# Antibody Fv substitutions against an Ignisphaera aggregans DUF47 protein

The target was a DUF47 family protein from Ignisphaera aggregans.

Target sequence: MNRTNIVQMLEDTVYKHSRYVERCKIALKRVSQGKKLDKLNEGLSNLAKLSKRLEEILRFISDSLSSKNLSIEEIESIATITFYIYEVSVEEERVIWLKYAKEFSNEQQIEDVNAHLMRLEHLKNVAKEVLDNVEKCSTFLFR

Starting Fv, numbered sequentially along each chain (H: heavy, L: light, target residues unprefixed): VH: EVQLVESGGGLVQPGGSLRLSCAASGFTFRLDAMHWVRQAPGKGLEWVASIFLNIGSTYYADSVKGRFTISADTSKNTAYLQMNSLRAEDTAVYYCARSAFGLYFDYWGQGTLVTVSS VL: DIQMTQSPSSLSASVGDRVTITCRASQSISFFLAWYQQKPGKAPKLLIYSASRLHSGVPSRFSGSRSGTDFTLTISSLQPEDFATYYCQQHRYRSWTFGQGTKVEIK

Computed backbone of the complex, before any changes:
Amino acid sequence: MNRTNIVQMLEDTVYKHSRYVERCKIALKRVSQGKKLDKLNEGLSNLAKLSKRLEEILRFISDSLSSKNLSIEEIESIATITFYIYEVSVEEERVIWLKYAKEFSNEQQIEDVNAHLMRLEHLKNVAKEVLDNVEKCSTFLFR
Amino acid sequence: EVQLVESGGGLVQPGGSLRLSCAASGFTFRLDAMHWVRQAPGKGLEWVASIFLNIGSTYYADSVKGRFTISADTSKNTAYLQMNSLRAEDTAVYYCARSAFGLYFDYWGQGTLVTVSS
Amino acid sequence: DIQMTQSPSSLSASVGDRVTITCRASQSISFFLAWYQQKPGKAPKLLIYSASRLHSGVPSRFSGSRSGTDFTLTISSLQPEDFATYYCQQHRYRSWTFGQGTKVEIK
Repeated sequence: MNRTNIVQMLEDTVYKHSRYVERCKIALKRVSQGKKLDKLNEGLSNLAKLSKRLEEILRFISDSLSSKNLSIEEIESIATITFYIYEVSVEEERVIWLKYAKEFSNEQQIEDVNAHLMRLEHLKNVAKEVLDNVEKCSTFLFR
Repeated sequence: EVQLVESGGGLVQPGGSLRLSCAASGFTFRLDAMHWVRQAPGKGLEWVASIFLNIGSTYYADSVKGRFTISADTSKNTAYLQMNSLRAEDTAVYYCARSAFGLYFDYWGQGTLVTVSS
Repeated sequence: DIQMTQSPSSLSASVGDRVTITCRASQSISFFLAWYQQKPGKAPKLLIYSASRLHSGVPSRFSGSRSGTDFTLTISSLQPEDFATYYCQQHRYRSWTFGQGTKVEIK
């Protein structure tokens, strides 16, 4: 993963994730009207892939912060985007999954939702770790 | 250059309603947030409400929750604050502000005065 | 809720003075702290973000620093246009809490 591209990759992935949050919100409303589930299931699948991708990128960033190969501008950008993931992206996806679970009582679908909610907690924890590590790196950059 | 212009302030009786607007220009609605911050006469700044424009998430201070609604029309580059069940303590200058990613407020409007009085 | 406590609430100073304003967070906010300047009848303006980074166009006499949960705004040599009220704000959490303000007045 190229250092110069990591900030752009993180931002683009967050943006795509936010677009699928919006699409899933729309699709959830249409399910109660007898509309087809395939658009909702497609949206949920993409949402899960993107949140998993966010976790992968953030884990790479967390490792890269310890090497001090990032500029002050890159560190500030990472902190900014990671704040958005921590405070907005995770919670919005959680709400989507909870609404989906409420509409279905199938045991397999509920088990899948619980597994993804756990994965979202891992994403939130990695985001917090990145935010805490950016603080440590900042002791030399913000003196 | 980012510009924010508030409108819709005025005098209203307790229990009344008012709708504020914030017209924005000079930035792309991607991962930006818009905020309302109020300042009562002679007092400090109080955050009121926020909306994340692309994702549509909204957040409210406890003091206004259930009474105020923030919204946006991205086709008009405008954020709104619908204020219902107004009280005397809602009297303030209302500023709109912008942030990238919901962080620090780098651009502010000039404010619009709301007076809630019998 | 996170609380931001500014001190002093007001101060008097002369042109050329070194001015120091402090802000304490009730819990860790990392470096996610901003400083704003507000002149009478005007909207606030961003001075400093991320505890110590100057916003575009802000004079170099302004500086910010952090020690744990204590944050400091310093004006190294006060100018006539710096008489204003200064606010800190945390932007670590979605409540966007402001300090109560510090008024800097002419001595």

All structures and binding effects described here were computed, not measured.

## H:Phe52 to Ile

This candidate was predicted to bind far more loosely than the starting design. In CDR-H2, H:Phe52 had rested against the target's Tyr84 and Val88. The Ile variant could not be placed reliably, so its contacts were unknown, but a shorter, branched side chain may have been a poor substitute for a flat ring.

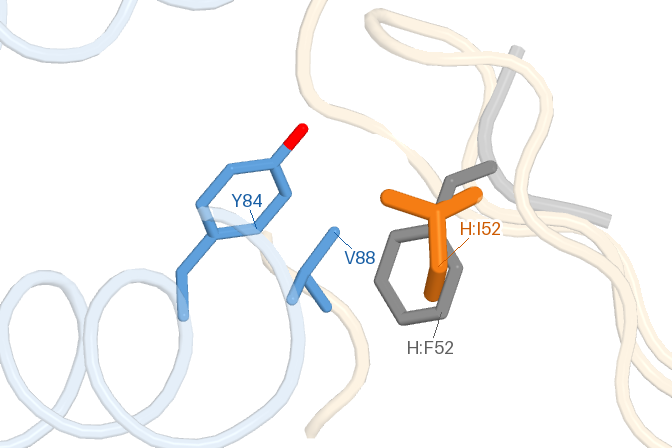
H:Phe52 (gray) to Ile (orange), overlaid on the earlier pose, with target Tyr84 and Val88 in blue. The close-ups each come from a single predicted structure, whose polar contacts are dashed; the description keeps to bonds found in a majority of the models.

## H:Ile55 to Thr

Given Thr at this CDR-H2 position, the model expected improved binding. Thr gave up Ile's contact with Val88 but still lay against Ser18, Val21 and Glu92 and kept the backbone hydrogen bond to Lys25. It added a hydrogen bond to Glu92, and H:Ser57 gained one to Lys25, although L:Ser52 eased off Phe142.

A small hydroxyl side chain probably suited this partly charged patch better than pure hydrocarbon. The substitution was carried forward, making this the best design so far.

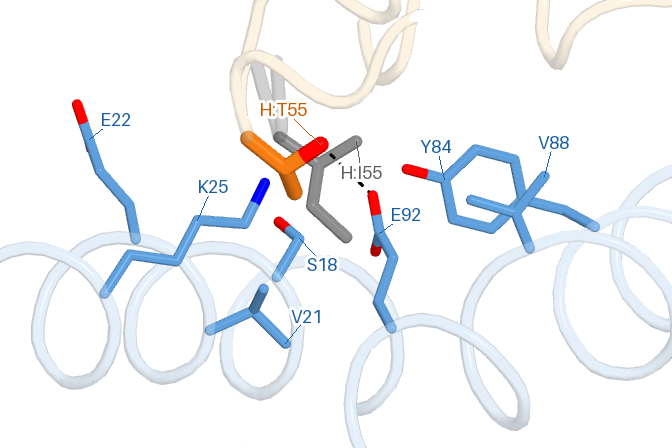
H:Ile55 to Thr, with target Ser18, Val21, Lys25, Val88 and Glu92.

## L:His91 to Gln

The Gln variant's predicted affinity stayed about level with the best design so far. Either side chain in this CDR-L3 position only grazed Phe83, so there was apparently little to gain or lose. His was retained.

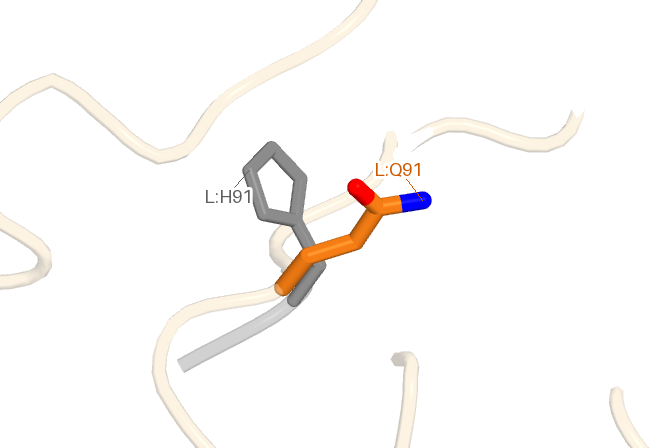
L:His91 to Gln, with no target residue near enough to be drawn.

## L:Arg53 to Ser

Modelling flagged this candidate as far looser than the best design so far. In CDR-L2, Arg had formed a salt bridge with Glu76 and leaned on Phe142, whereas Ser offered only a hydrogen bond to Glu76. The hydrogen bonds from H:Thr55 to Glu92 and H:Ser57 to Lys25 also disappeared. Arg's charge and reach probably both mattered.

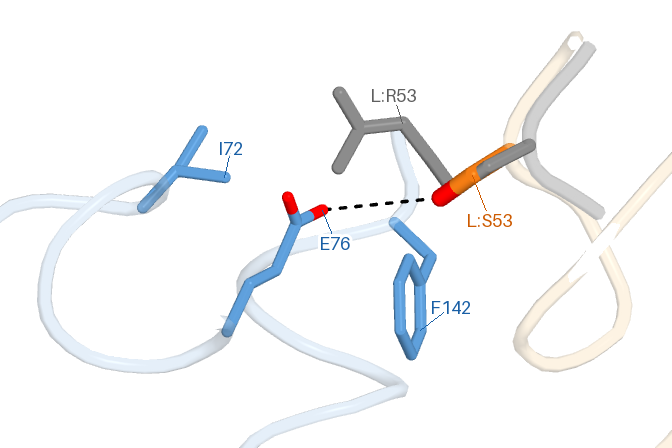
L:Arg53 to Ser, with target Ile72, Glu76 and Phe142.

## L:Ser30 to Lys

With Lys here in CDR-L1, binding was expected to diminish. Lys kept Ser's contact with Glu135 and added salt bridges to Asp132 and Glu135, but H:Ser57 lost its packing against Glu92, as did L:Arg92 against Tyr86. Surface salt bridges often barely repay the cost of shedding water, and these may not have offset the losses.

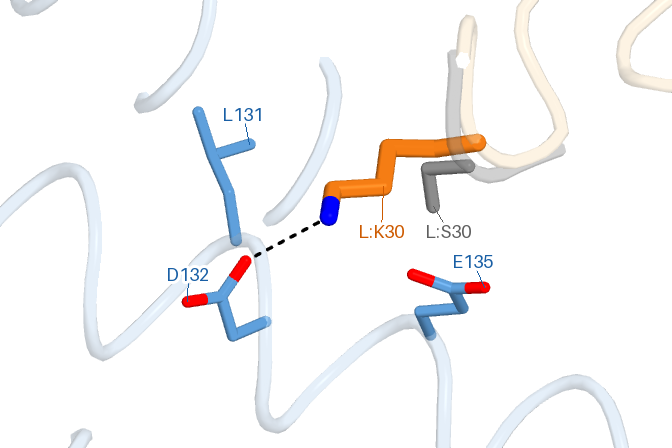
L:Ser30 to Lys, with target Leu131, Asp132 and Glu135.

## H:Gly56 to Ala

The Ala variant's computed affinity sank below that of the best design so far. Neither residue did more than brush Lys25, yet the flanking H:Thr55 and H:Ser57 lost their respective hydrogen bonds to Glu92 and Lys25, and L:Phe32 left Leu131. Glycine may have allowed a CDR-H2 backbone shape that positioned its neighbors.

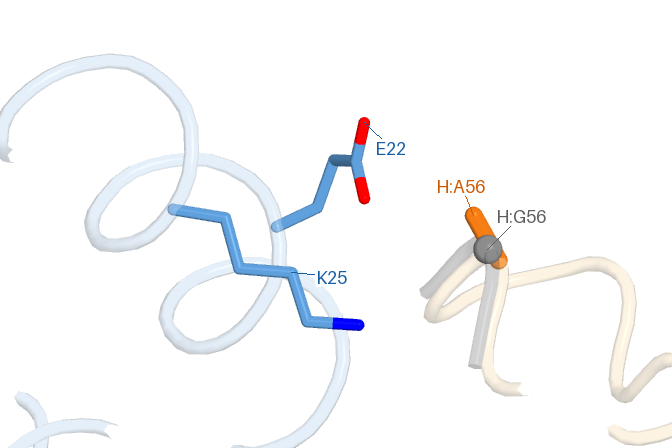
H:Gly56 to Ala, with target Glu22 and Lys25.

## H:Ser57 to Tyr

This CDR-H2 candidate was predicted to be looser than the best design so far. Tyr spread across Val21, Lys25, Glu92 and Val95, and the H:Gly56 backbone gained a hydrogen bond to Lys25. However, Ser's hydrogen bonds to Lys25 and Glu92 were gone, suggesting that they were worth more than the added bulk.

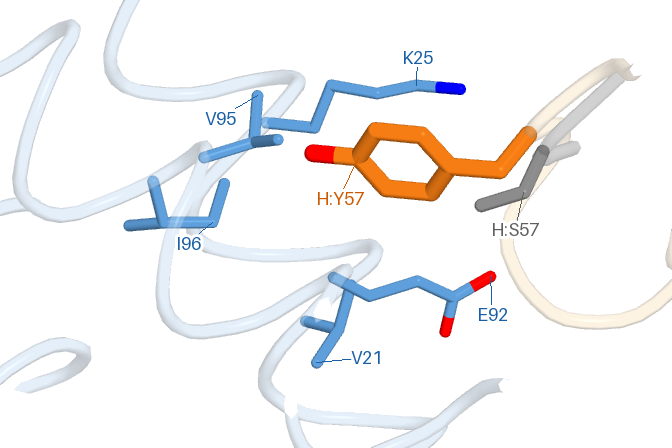
H:Ser57 to Tyr, with target Val21, Lys25, Glu92, Val95 and Ile96.

## L:Tyr49 to His

Given His at this framework position, the model expected essentially unaltered binding. Both rings made only glancing contact with Glu76, which probably explained the indifference. Tyr stayed.

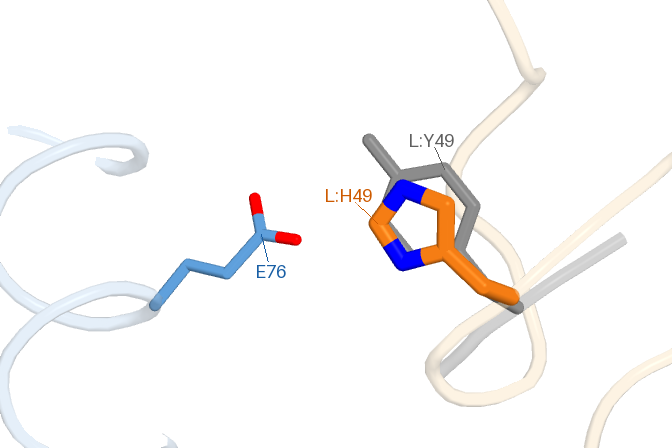
L:Tyr49 to His, with target Glu76.

## L:Arg53 to Pro

The Pro variant's predicted affinity fell far below that of the best design so far. No dependable pose emerged. Like Ser, Pro lacked the charge for the Glu76 salt bridge and the long side chain that had reached Phe142, and it may also have distorted CDR-L2.

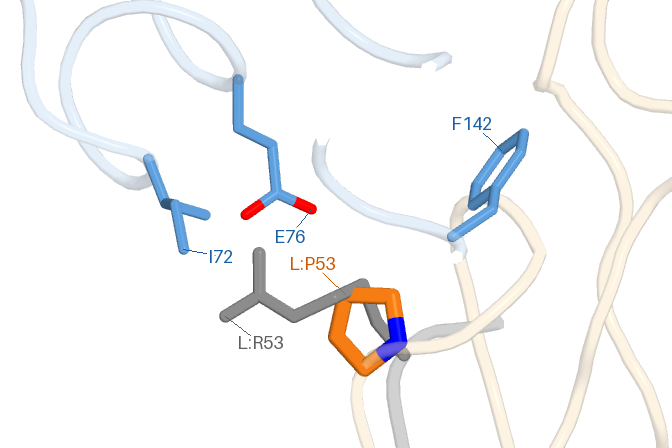
L:Arg53 to Pro, with target Ile72, Glu76 and Phe142.

## H:Asn54 to Glu

The prediction for this CDR-H2 substitution was looser binding. Asn had made a hydrogen bond to Ser18 and a backbone hydrogen bond to Arg19. Glu instead lay against Tyr15, Ser18 and Arg19, forming a salt bridge with the last.

Meanwhile, the hydrogen bonds from H:Thr55 to Glu92 and H:Ser57 to Lys25 broke, and L:Phe31 came off Ser138. The new charge pair apparently could not make up for the disturbed network.

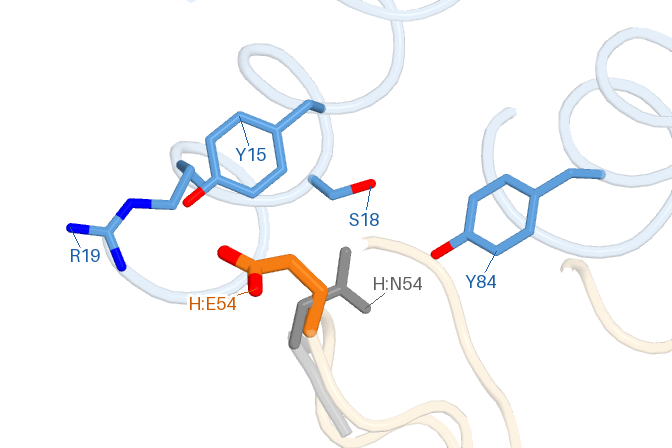
H:Asn54 to Glu, with target Tyr15, Ser18, Arg19 and Tyr84.

## L:Ser52 to Gly

With Gly here in CDR-L2, expected binding was about the same. Ser had only skimmed Phe142, and Gly did likewise. L:Arg92 lost contact with Tyr86 at no evident cost, and the substitution was not kept.

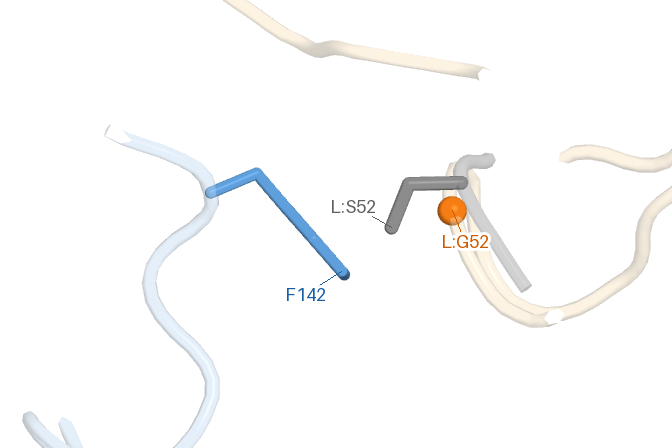
L:Ser52 to Gly, with target Phe142.

## L:Phe31 to Asn

The Asn variant's modelled affinity dropped below that of the best design so far. This CDR-L1 ring had nestled among Ala79, Val134, Glu135, Ser138 and Phe142, while Asn scarcely reached Ser138 and Thr139. H:Thr55 also lost its hydrogen bond to Glu92, and H:Ser57 lost its bond to Lys25 and its packing against Glu92. A small amide probably left the ring's largely hydrophobic site underfilled.

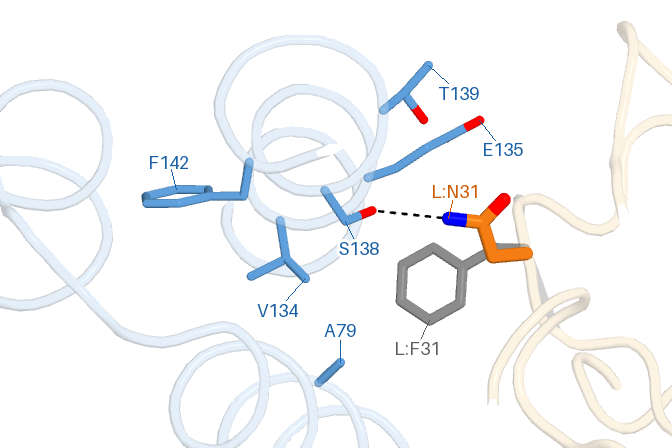
L:Phe31 to Asn, with target Ala79, Val134, Glu135, Ser138, Thr139 and Phe142.

## H:Phe52 to Tyr

In the model, this candidate was practically indistinguishable from the best design so far. Tyr preserved the packing against Tyr84 and Val88, which, alongside the Ile result, suggested that the aromatic ring was what counted.

Elsewhere, L:Tyr49 and L:Ser50 engaged Glu76 and L:Trp96 met Phe83, while H:Phe101 withdrew from Glu11, Ile81 and Tyr84. These shifts may have cancelled out, and Phe was retained.

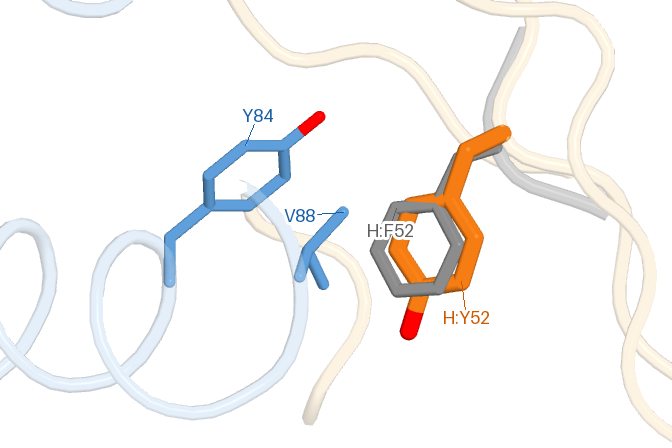
H:Phe52 to Tyr, with target Tyr84 and Val88.

## H:Arg30 to Gln

Given Gln in this CDR-H1 position, the model expected greatly diminished binding. Gln still lay against Tyr15 but could not replace Arg's salt bridges with Glu11 and Asp12. H:Ser57 also lost its hydrogen bond to Lys25, and L:Arg92 its contact with Tyr86. The missing positive charge was the likeliest cause.

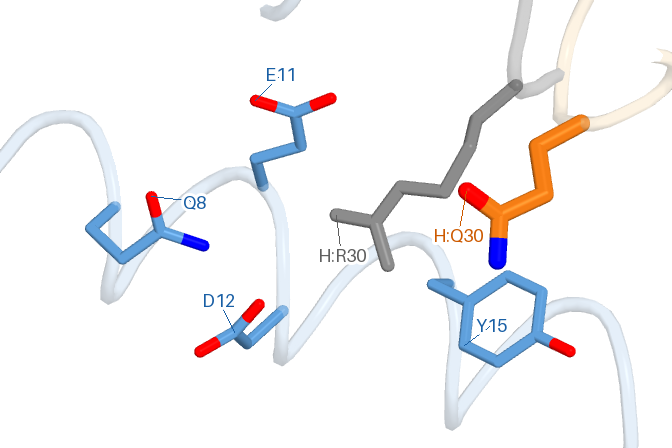
H:Arg30 to Gln, with target Gln8, Glu11, Asp12 and Tyr15.

## H:Thr55 to Asp

The Asp variant's predicted affinity sank far below that of the best design so far. Its pose was too uncertain to interpret. Since Thr had touched Val21 and hydrogen-bonded to Glu92, a carboxylate here plausibly faced both a nonpolar neighbor and charge repulsion, unlike neutral Ile or Thr.

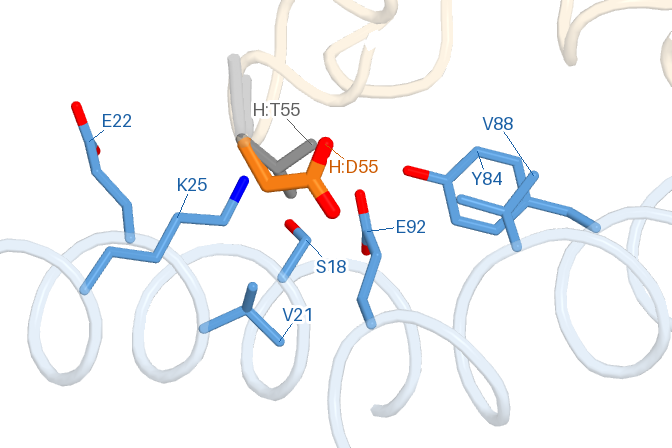
H:Thr55 to Asp, overlaid on the earlier pose, with target Ser18, Val21, Glu22, Lys25 and Glu92.

## H:Gly102 to Asn

This CDR-H3 candidate was computed to bind far more loosely. Gly had hardly touched Phe83. Asn settled against Thr80, as did L:Phe32, while H:Leu103 lost Thr80, L:Phe32 lost Leu131 and L:Arg53 lost Phe142. The added side chain may have crowded its neighbors out of better positions.

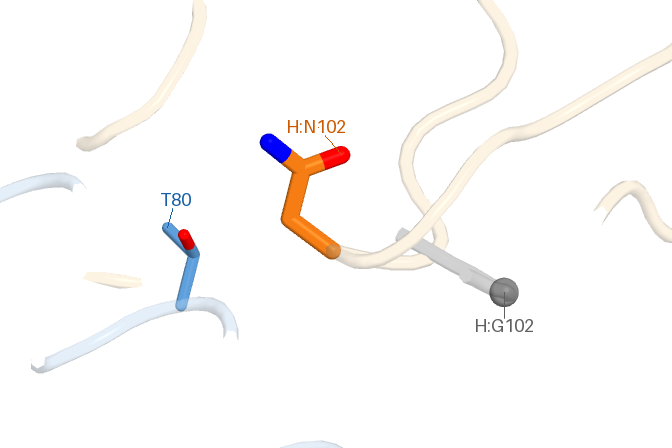
H:Gly102 to Asn, with the earlier binder overlaid on the new pose beside target Thr80.

## H:Leu31 to Ile

With Ile here in CDR-H1, binding was expected to improve greatly. Ile kept Leu's packing against Tyr15 and Tyr84 but lost Val14, while L:Arg53 left Phe142 and L:Arg92 left Tyr86. These contacts did not explain the gain, though branching nearer the backbone might have steadied the loop. The substitution was carried forward.

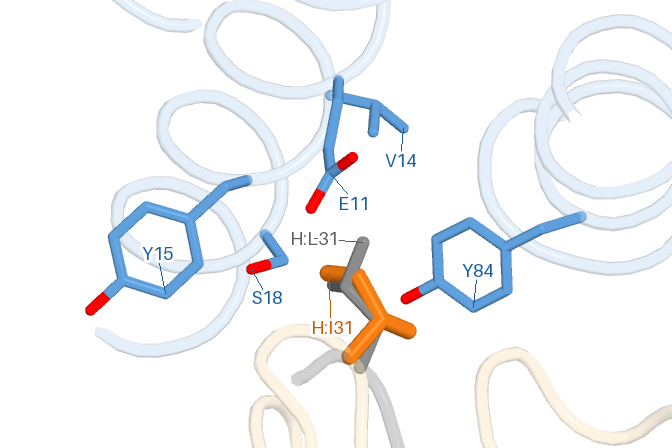
H:Leu31 to Ile, with target Glu11, Val14, Tyr15, Ser18 and Tyr84.

## The resulting design: H:Ile55 to Thr with H:Leu31 to Ile

The best design overall carried these two substitutions and was predicted to bind far better than the start, with a confidently modelled interface.

Final sequences: VH: EVQLVESGGGLVQPGGSLRLSCAASGFTFRIDAMHWVRQAPGKGLEWVASIFLNTGSTYYADSVKGRFTISADTSKNTAYLQMNSLRAEDTAVYYCARSAFGLYFDYWGQGTLVTVSS VL: DIQMTQSPSSLSASVGDRVTITCRASQSISFFLAWYQQKPGKAPKLLIYSASRLHSGVPSRFSGSRSGTDFTLTISSLQPEDFATYYCQQHRYRSWTFGQGTKVEIK

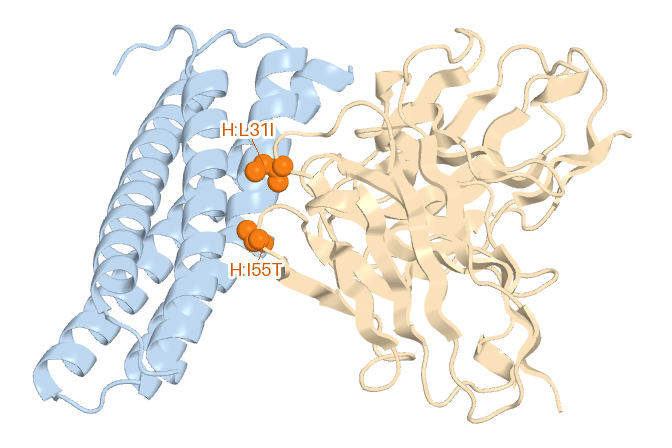
The final complex, with the target pale blue, the binder pale orange, and H:Ile31 and H:Thr55 as orange spheres.

## What this target wants from a binder

The predictions favored arginines facing the target's acidic patches, with H:Arg30 near Glu11 and Asp12 and L:Arg53 near Glu73 and Glu76. Salt bridges also joined L:Arg66 to Glu135, and L:Arg92 and L:Arg94 to Glu87, though these positions were never varied.

For packing, they favored Ile at H:31 against Tyr15 and Tyr84, an aromatic ring at H:52 over Tyr84 and Val88, and Phe at L:31 by Val134 and Phe142. The untested H:Phe101, H:Leu103 and L:Phe32 covered the helix around Ala79 to Tyr84. Near Lys25 and Glu92, the preference was for small, neutral hydrogen bonders, H:Thr55 and H:Ser57. The light contacts at L:49, L:52 and L:91 tolerated the substitutions tried.

The predictions argued against replacing H:Arg30 or L:Arg53, removing the rings at H:52 or L:31, placing acids at H:54 or H:55, and enlarging H:Gly56, H:Ser57 or H:Gly102. Extra contacts alone were a poor guide: Lys at L:30 and Glu at H:54 made new salt bridges, yet existing contacts were lost and predicted binding weakened.